# Side-chain swaps in a minibinder against a thioredoxin domain-containing protein

The target is a thioredoxin domain-containing protein from Gammaproteobacteria.

Target sequence: MISEWINSAGLTLEDLQGKVIVIDFFQLWCPGCNKFSIPLMEKWKQKYIDRKDIQLIGIHTVFEGHSQQTPERLRQYVKEKNITYPIGIDKYISSQRLPETMIRYHIRGTPEMAIIDKNGRIRFQHFGGFNTAVAEELIDTLLTEK

Starting binder sequence: RLRGRRVEVVGPDFAEVERARREVERAARTDPAYRSVEYLFKKDNEDGTWSVVFVADDPDRLAGFLRAAGFRARR

Predicted complex (target, then binder):
Amino acid sequence: MISEWINSAGLTLEDLQGKVIVIDFFQLWCPGCNKFSIPLMEKWKQKYIDRKDIQLIGIHTVFEGHSQQTPERLRQYVKEKNITYPIGIDKYISSQRLPETMIRYHIRGTPEMAIIDKNGRIRFQHFGGFNTAVAEELIDTLLTEK
Amino acid sequence: RLRGRRVEVVGPDFAEVERARREVERAARTDPAYRSVEYLFKKDNEDGTWSVVFVADDPDRLAGFLRAAGFRARR
Repeated sequence: MISEWINSAGLTLEDLQGKVIVIDFFQLWCPGCNKFSIPLMEKWKQKYIDRKDIQLIGIHTVFEGHSQQTPERLRQYVKEKNITYPIGIDKYISSQRLPETMIRYHIRGTPEMAIIDKNGRIRFQHFGGFNTAVAEELIDTLLTEK
Repeated sequence: RLRGRRVEVVGPDFAEVERARREVERAARTDPAYRSVEYLFKKDNEDGTWSVVFVADDPDRLAGFLRAAGFRARR
């Protein structure tokens, strides 16, 4: 569940129909996010800038440090890093210890990346750093599928 | 290309394939025979199962290790 969006009015299932979806689940203070996944998403934004059938999405998934990782600080981070793709803020329910999307996607930490084909299947999911050539080859393949 | 060197574990859910990943990770840390094994990714499958995919210099050895540990491994 996404409580708020940055760089978007929101994304519906209809908005995502027929697109390859690349999701980076990240946190502001996560070293691996800052050093690996955020730079990789910027690389992919540039690589696919002219494509209409791919959507990059960041999900800010806070499971600790809520007073330090506020939506306000996230907006500052997004401006500082010049991030232009949609960023969703994962909904935190006070009766749960983990954000809802973290539970739904089986996420145990950040960075976590998911690549979803045009039919809604997760074709790649990986925690931490990964072989970027493998992921890029997969994205390119998925873009050629119906 | 790594296609001929891939090993896939199929399990009924995400937890099972994550257990397989952890077994391979442990083996790679403690046994030189598995040091070159690389975890690539997980994916869901149309039939509701999950997969985890590895690449290895000796994929048959890795598949045998995984099968001996009780996992459904395939090339």

All structures and outcomes here are computed, and none has been confirmed by experiment.

## Strand 2 and its surroundings

Is a variant with glutamine in place of the binder's Arg6 and isoleucine in place of Phe14 predicted to weaken or strengthen association, relative to the first incumbent, the starting design? Arg6, on strand 1, grazes target Val134; Phe14, on helix 1, rests against target His106.

Prediction: It weakens association greatly. No reliable bound arrangement emerges. Isoleucine may be a poor substitute for a flat ring against histidine, though either swap could be responsible.

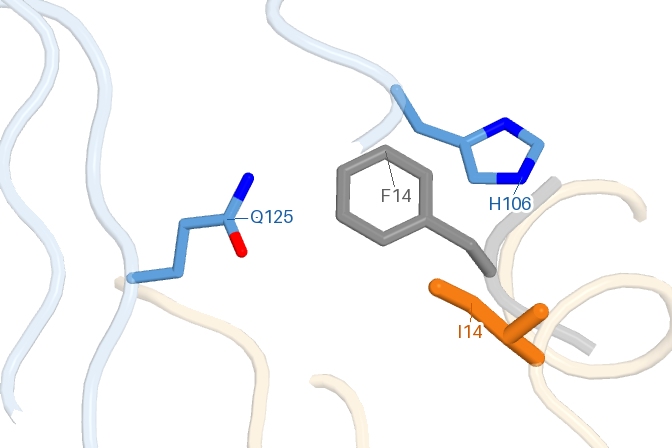
Isoleucine (orange) in place of Phe14 (gray), with target His106 and Gln125 (blue). Each close-up shows one of several predicted models, with close polar atoms joined by dashes; the text follows the consensus of the predictions, so the two can differ.

Is tighter or looser binding expected with histidine in place of Arg6 and methionine in place of Lys42? Arg6 brushes target Val134, while Lys42, on strand 2, hydrogen-bonds backbone to backbone with target Gln125.

Prediction: Much looser, with no dependable placement on the target. Methionine can make the same backbone bond, so the known contacts do not explain the loss.

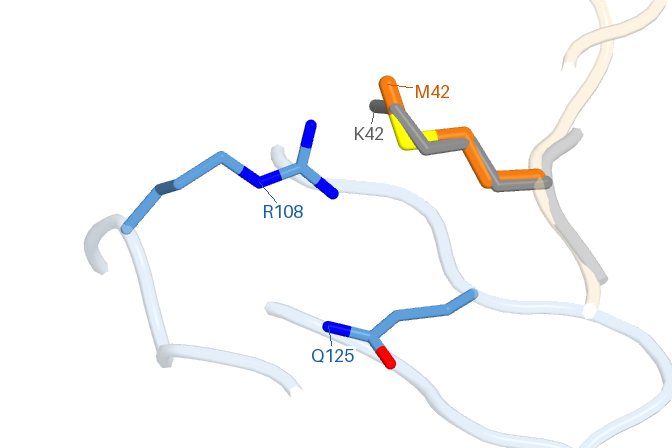
Methionine in place of Lys42, with target Arg108 and Gln125.

Should asparagine in place of Tyr39, with tryptophan in place of Asn45, count as a predicted gain of binding? Both sit on strand 2. Tyr39 lies against target His126 and hydrogen-bonds to the target's Gln125 backbone; Asn45 just reaches target Arg121.

Prediction: No, it loses heavily, and the docking becomes uncertain. Asparagine probably cannot cover the histidine as a ring does, and tryptophan may crowd its neighbours.

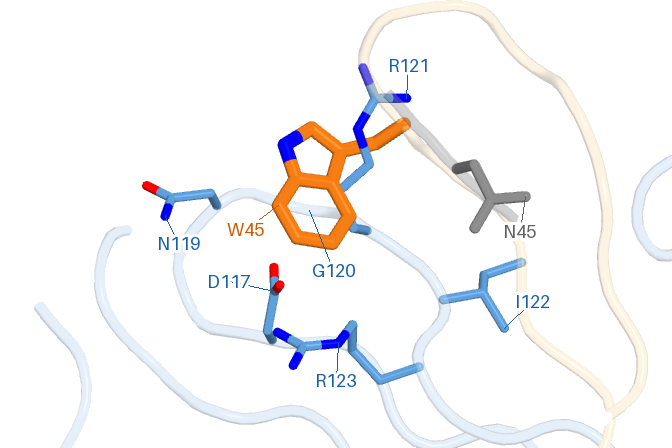
Tryptophan in place of Asn45, with target residues including Arg121, Ile122 and Arg123.

Does tyrosine in place of Phe41, with serine in place of Asp44, enhance predicted affinity over the incumbent? On strand 2, Phe41 sits against target Phe124 and Val134. Asp44 forms a salt bridge with target Arg121 and both touches and hydrogen-bonds to target Ile122.

Prediction: Yes, enhanced, and this variant becomes the incumbent. Tyr41 keeps the ring's hydrophobic partners. Ser44 keeps the hydrogen bonding to the target's Ile122 backbone but gives up the packing and the salt bridge. That bridge thus seems dispensable, although the contacts do not reveal where the gain arises.

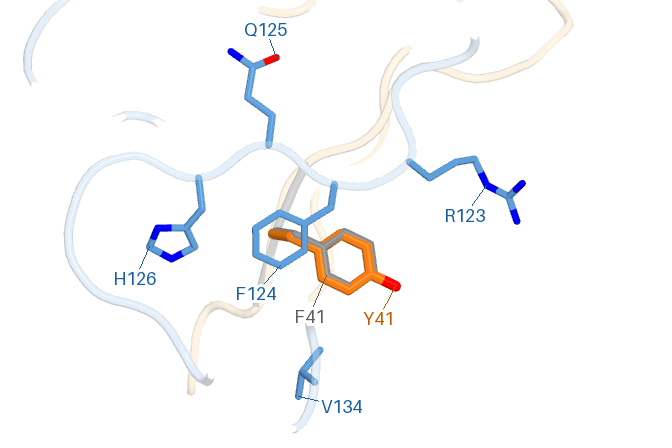
Tyrosine in place of Phe41, with target residues including Phe124, His126 and Val134.

## Helix 1 and the backbone pairing

With leucine in place of Phe14 and proline in place of Lys42, is the binder expected to hold more tightly than the incumbent? Phe14 meets target His106, and Lys42 pairs with the backbone of target Gln125.

Prediction: No; binding is far weaker, and no trustworthy complex forms. Proline lacks the amide hydrogen used in strand pairing, and leucine removes the ring at position 14. Either could be costly.

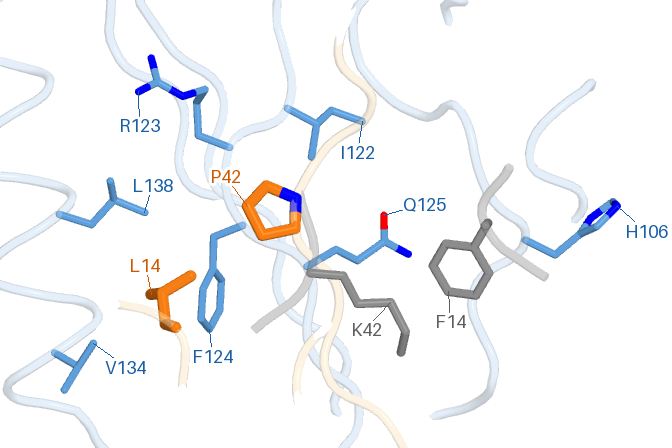
Proline in place of Lys42 and leucine in place of Phe14, with target residues including His106 and Gln125.

Is tyrosine in place of Phe14, with glutamate in place of Ser44, predicted to weaken or strengthen association? Phe14 leans on target His106; Ser44 hydrogen-bonds to the backbone of target Ile122.

Prediction: It strengthens association, and both swaps join Tyr41 in the new incumbent. Tyr14 still lies against His106. Glu44 keeps the backbone pairing, packs against target Arg121 and Ile122, and forms a salt bridge with target Arg104. Being longer than aspartate, glutamate plausibly reaches a charge the original residue could not, though Tyr14 may share the credit.

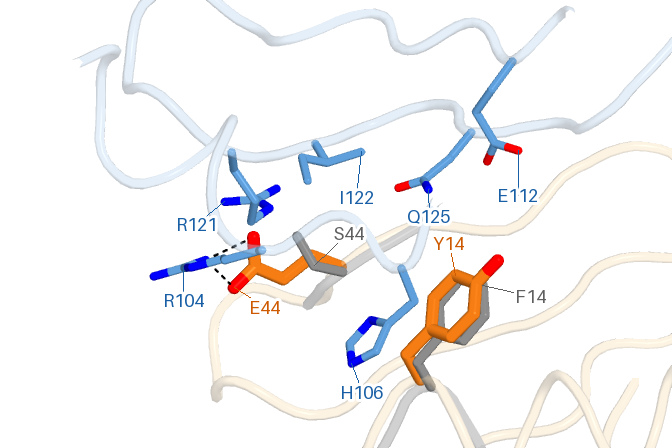
Glutamate in place of Ser44 and tyrosine in place of Phe14, with target residues including Arg104, His106, Arg121 and Ile122.

Is tighter or looser binding expected with aspartate in place of Tyr41 and leucine in place of Lys42? Tyr41 covers target Phe124 and Val134, and Lys42 makes its backbone bond with target Gln125.

Prediction: Far looser, with no convincing bound position. A short, charged side chain is probably ill suited to this hydrophobic patch, and losing the lysine may add to the damage.

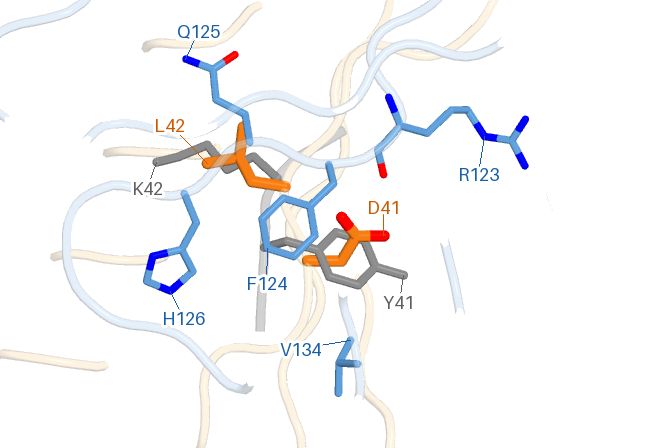
Leucine in place of Lys42 and aspartate in place of Tyr41, with target residues including Phe124, Gln125 and Val134.

Should histidine in place of Glu38, with tyrosine in place of Lys42, count as a predicted gain of binding? Glu38, on strand 2, hydrogen-bonds to target Asn131; Lys42 pairs with target Gln125.

Prediction: No, it loses a great deal, and the binder's position is unresolved. Histidine may miss the bond to Asn131, or the side chain at 42 may matter more than its backbone contact suggests.

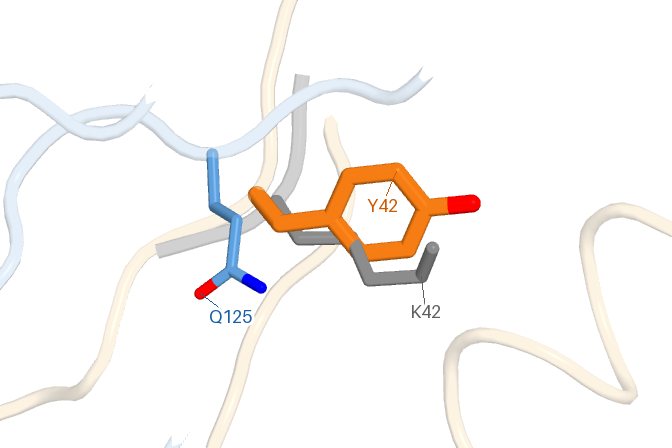
Tyrosine in place of Lys42, with target Gln125.

## Around target Ile122 and Arg121

Does asparagine in place of Arg1, with histidine in place of Trp50, enhance predicted affinity? In the incumbent, the terminal Arg1 has no persistent target contact, while Trp50, on strand 3, rests on target Ile122.

Prediction: No, it is greatly diminished. Neither new residue holds a steady contact, and Glu38 loses its bond to target Asn131. Binder Lys42 now packs against target Gln125, and binder Arg21 comes near the like-charged target Arg108. The smaller, more polar histidine probably cannot replace tryptophan's hydrophobic cover.

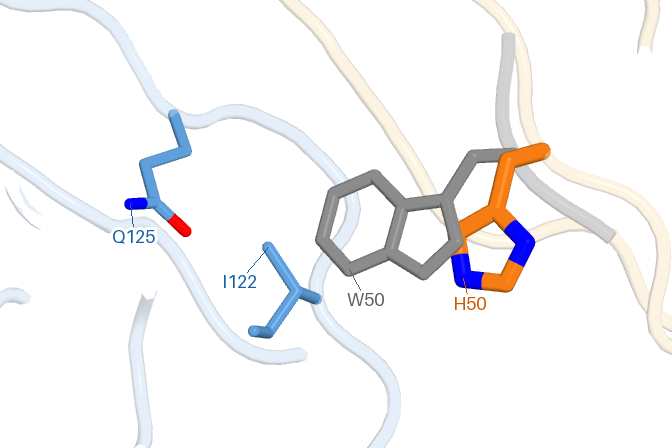
Histidine in place of Trp50, with target Ile122 and Gln125.

With isoleucine in place of Leu40 and proline in place of Glu44, is the binder expected to hold more tightly? Leu40, on strand 2, skims target Phe124, His126 and Val134. Glu44 bridges to target Arg104, lies against target Arg121 and Ile122, and pairs with the latter's backbone.

Prediction: No; binding is much weaker, and no credible docking remains. Proline is the likelier cause, since it removes the charge and disrupts strand pairing.

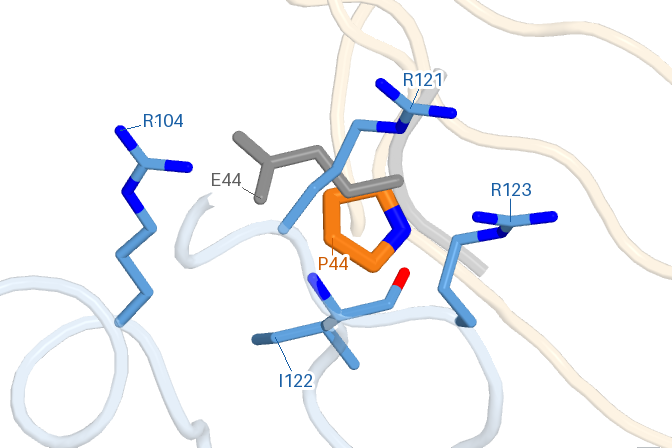
Proline in place of Glu44, with target Arg104, Arg121, Ile122 and Arg123.

Is glutamine in place of Lys42, with tyrosine in place of Trp50, predicted to weaken or strengthen association? Lys42 bonds to the backbone of target Gln125, and Trp50 covers target Ile122.

Prediction: It weakens association sharply, leaving the complex ill defined. Both swaps look mild, but tyrosine offers less surface than tryptophan and glutamine lacks lysine's charge. Their effects cannot be separated.

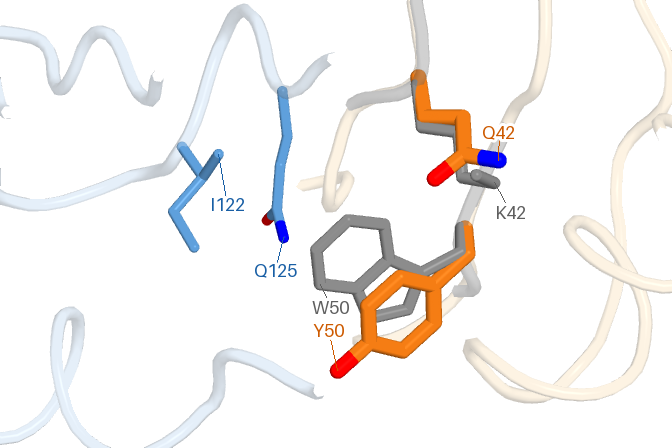
Glutamine in place of Lys42 and tyrosine in place of Trp50, with target Ile122 and Gln125.

Is tighter or looser binding expected with valine in place of Glu44 and aspartate in place of Glu46? Glu44 engages target Arg104, Arg121 and Ile122; Glu46, in the following loop, lies against Arg121.

Prediction: Much looser. Val44 still pairs with and touches Ile122, but the Arg104 bridge is gone, and binder Trp50 loses contact with Ile122. Asp46 gains a salt bridge to Arg121, which apparently cannot compensate.

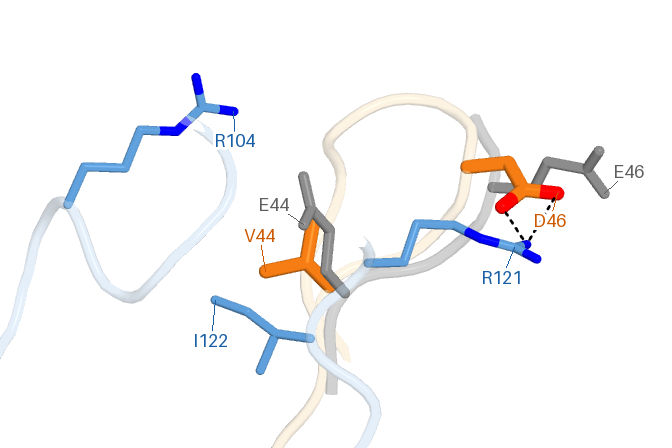
Valine in place of Glu44 and aspartate in place of Glu46, with target Arg104, Arg121 and Ile122.

Should asparagine in place of Lys43, with alanine in place of Glu46, count as a predicted gain of binding? Lys43, on strand 2, runs against target Arg123, and Glu46 against target Arg121.

Prediction: No, it loses substantially. Asn43 still meets Arg123, but Ala46 hardly reaches Arg121, and the unchanged Glu44 loses its bridge to target Arg104. That bridge may depend on support from neighbouring side chains.

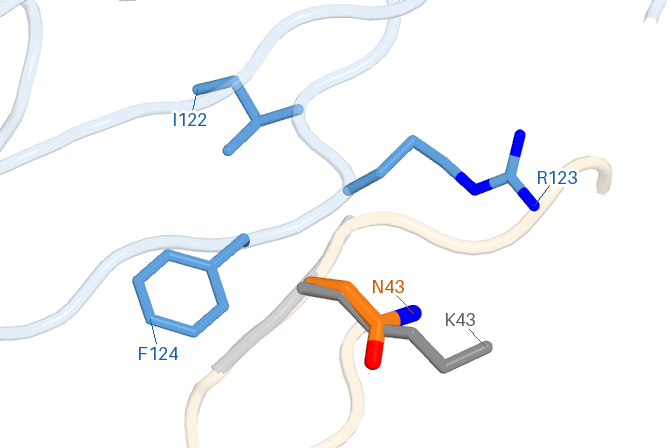
Asparagine in place of Lys43, with target Ile122, Arg123 and Phe124.

Does tyrosine in place of Glu44, with glutamine in place of Glu46, enhance predicted affinity? Both glutamates contact target Arg121, and Glu44 also engages target Arg104 and Ile122.

Prediction: No, it is severely diminished, with no reliable binding geometry. The variant removes negative charge facing an arginine-rich surface, and the bulky tyrosine may also fit poorly.

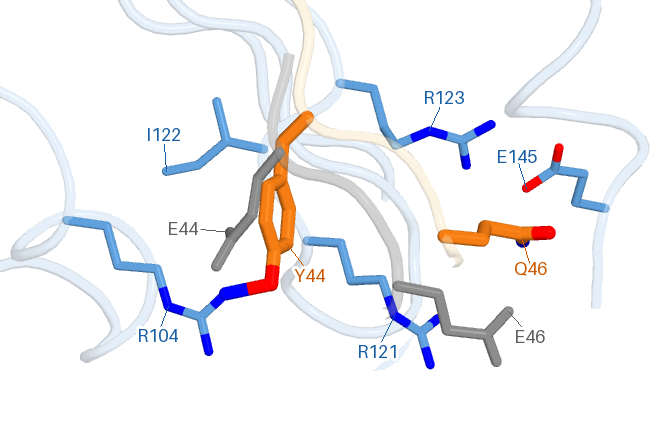
Tyrosine in place of Glu44 and glutamine in place of Glu46, with target residues including Arg104, Arg121 and Ile122.

## The ends of strand 2 and the N-terminus

With tyrosine in place of Glu38 and valine in place of Leu40, is the binder expected to hold more tightly? Glu38 hydrogen-bonds to target Asn131; Leu40 lightly touches target Phe124, His126 and Val134.

Prediction: No; binding is far weaker, and the binder finds no assured position. Tyrosine may disturb the Asn131 bond, while valine could alter how the strand packs.

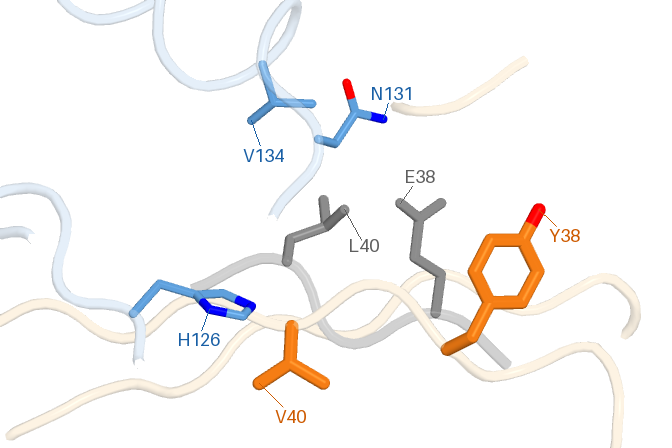
Valine in place of Leu40 and tyrosine in place of Glu38, with target His126, Asn131 and Val134.

Is asparagine in place of Arg1, with lysine in place of Leu2, predicted to weaken or strengthen association? In this terminal loop, Arg1 has no lasting partner and Leu2 grazes target Val134.

Prediction: It weakens association. Neither new residue keeps a steady contact, although binder Arg3 gains a salt bridge to target Glu137. Leucine's light hydrophobic touch may be useful. The drop is smaller than when Asn1 accompanied His50, which points toward His50 in that earlier loss.

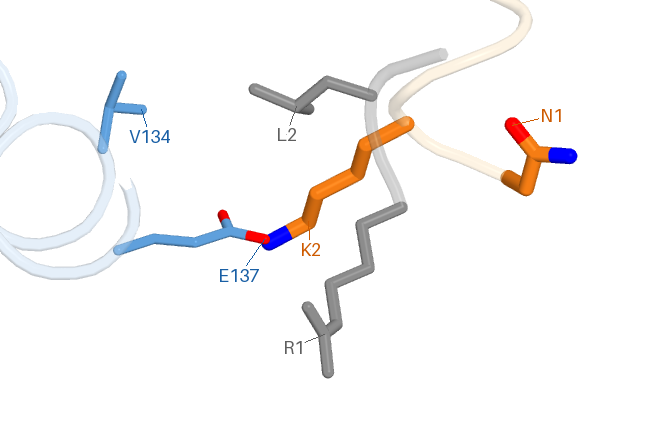
Lysine in place of Leu2 and asparagine in place of Arg1, with target Val134 and Glu137.

Is tighter or looser binding expected with aspartate in place of Glu38 and valine in place of Glu46? Glu38 bonds to target Asn131, and Glu46 rests on target Arg121.

Prediction: Looser. Val46 still contacts Arg121, though without a complementary charge, and Asp38 has no steady partner. Aspartate is probably too short to reach Asn131.

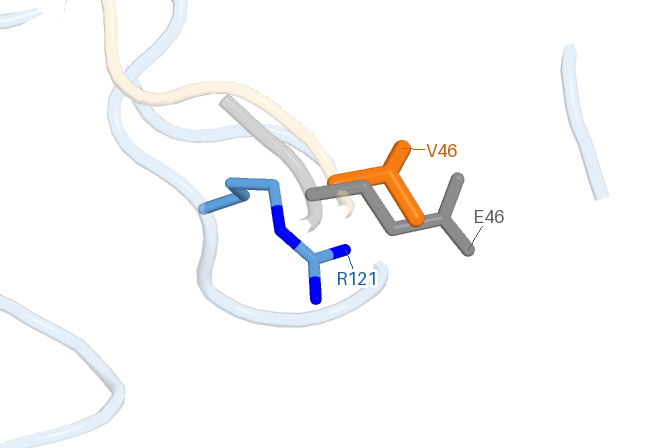
Valine in place of Glu46, with target Arg121.

Should glutamine in place of Lys42, with serine in place of Glu44, count as a predicted gain of binding? Lys42 pairs with target Gln125; Glu44 pairs with target Ile122 and contacts target Arg104 and Arg121.

Prediction: No, it loses heavily, with no dependable complex. Serine forfeits the Arg104 bridge, but an earlier incumbent docked with Ser44, so suspicion falls also on Gln42.

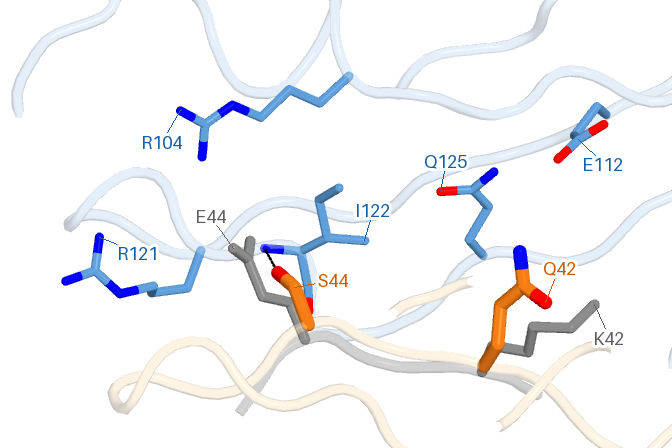
Serine in place of Glu44 and glutamine in place of Lys42, with target residues including Arg104, Ile122 and Gln125.

Does serine in place of Glu38, with valine in place of Glu44, enhance predicted affinity? Glu38 reaches target Asn131, while Glu44 holds target Arg104, Arg121 and Ile122.

Prediction: No, it is greatly diminished, and the docking is uncertain. Val44 allowed a defined complex earlier, so losing polar anchors at both ends of the strand may be too much.

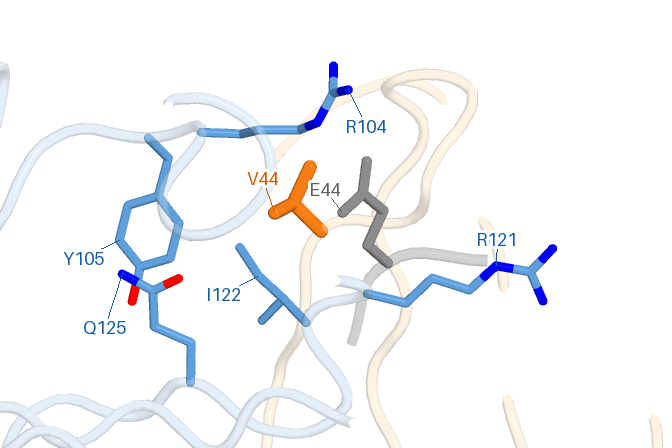
Valine in place of Glu44, with target residues including Arg104, Arg121 and Ile122.

## What the target wants from a binder

The best design carries tyrosine in place of Phe14, tyrosine in place of Phe41 and glutamate in place of Asp44. Its modelled interface is confident, and its predicted binding is far better than the starting design's.

Final binder sequence: RLRGRRVEVVGPDYAEVERARREVERAARTDPAYRSVEYLYKKENEDGTWSVVFVADDPDRLAGFLRAAGFRARR

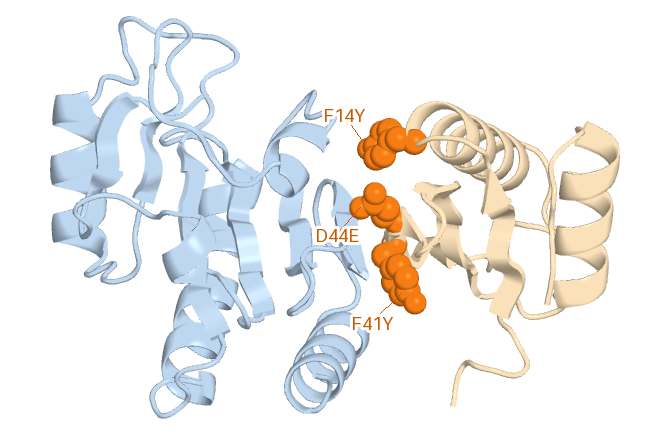
The final complex, with the target pale blue, the binder pale orange and the side chains that differ from the start as orange spheres.

The predictions favor a binder strand whose backbone pairs with target Ile122 and Gln125 through positions 44 and 42. Around it they favor aromatic side chains: binder Tyr14 against target His106, Tyr39 against His126, Tyr41 over Phe124 and Val134, and Trp50 on Ile122.

They also favor long polar side chains: binder Glu38 for target Asn131, Glu44 for Arg104, Glu46 along Arg121, and Lys43 along Arg123. Lysine is the safest choice at 42, since every variant replacing it loses a defined complex, for reasons the contacts leave unclear.

The predictions disfavor proline in the pairing strand, charge on the hydrophobic patch, smaller replacements for the aromatics, and shortening or neutralizing the glutamates. A new salt bridge elsewhere does not guarantee a gain. Because every variant carries two swaps, each preference for a single position remains an inference.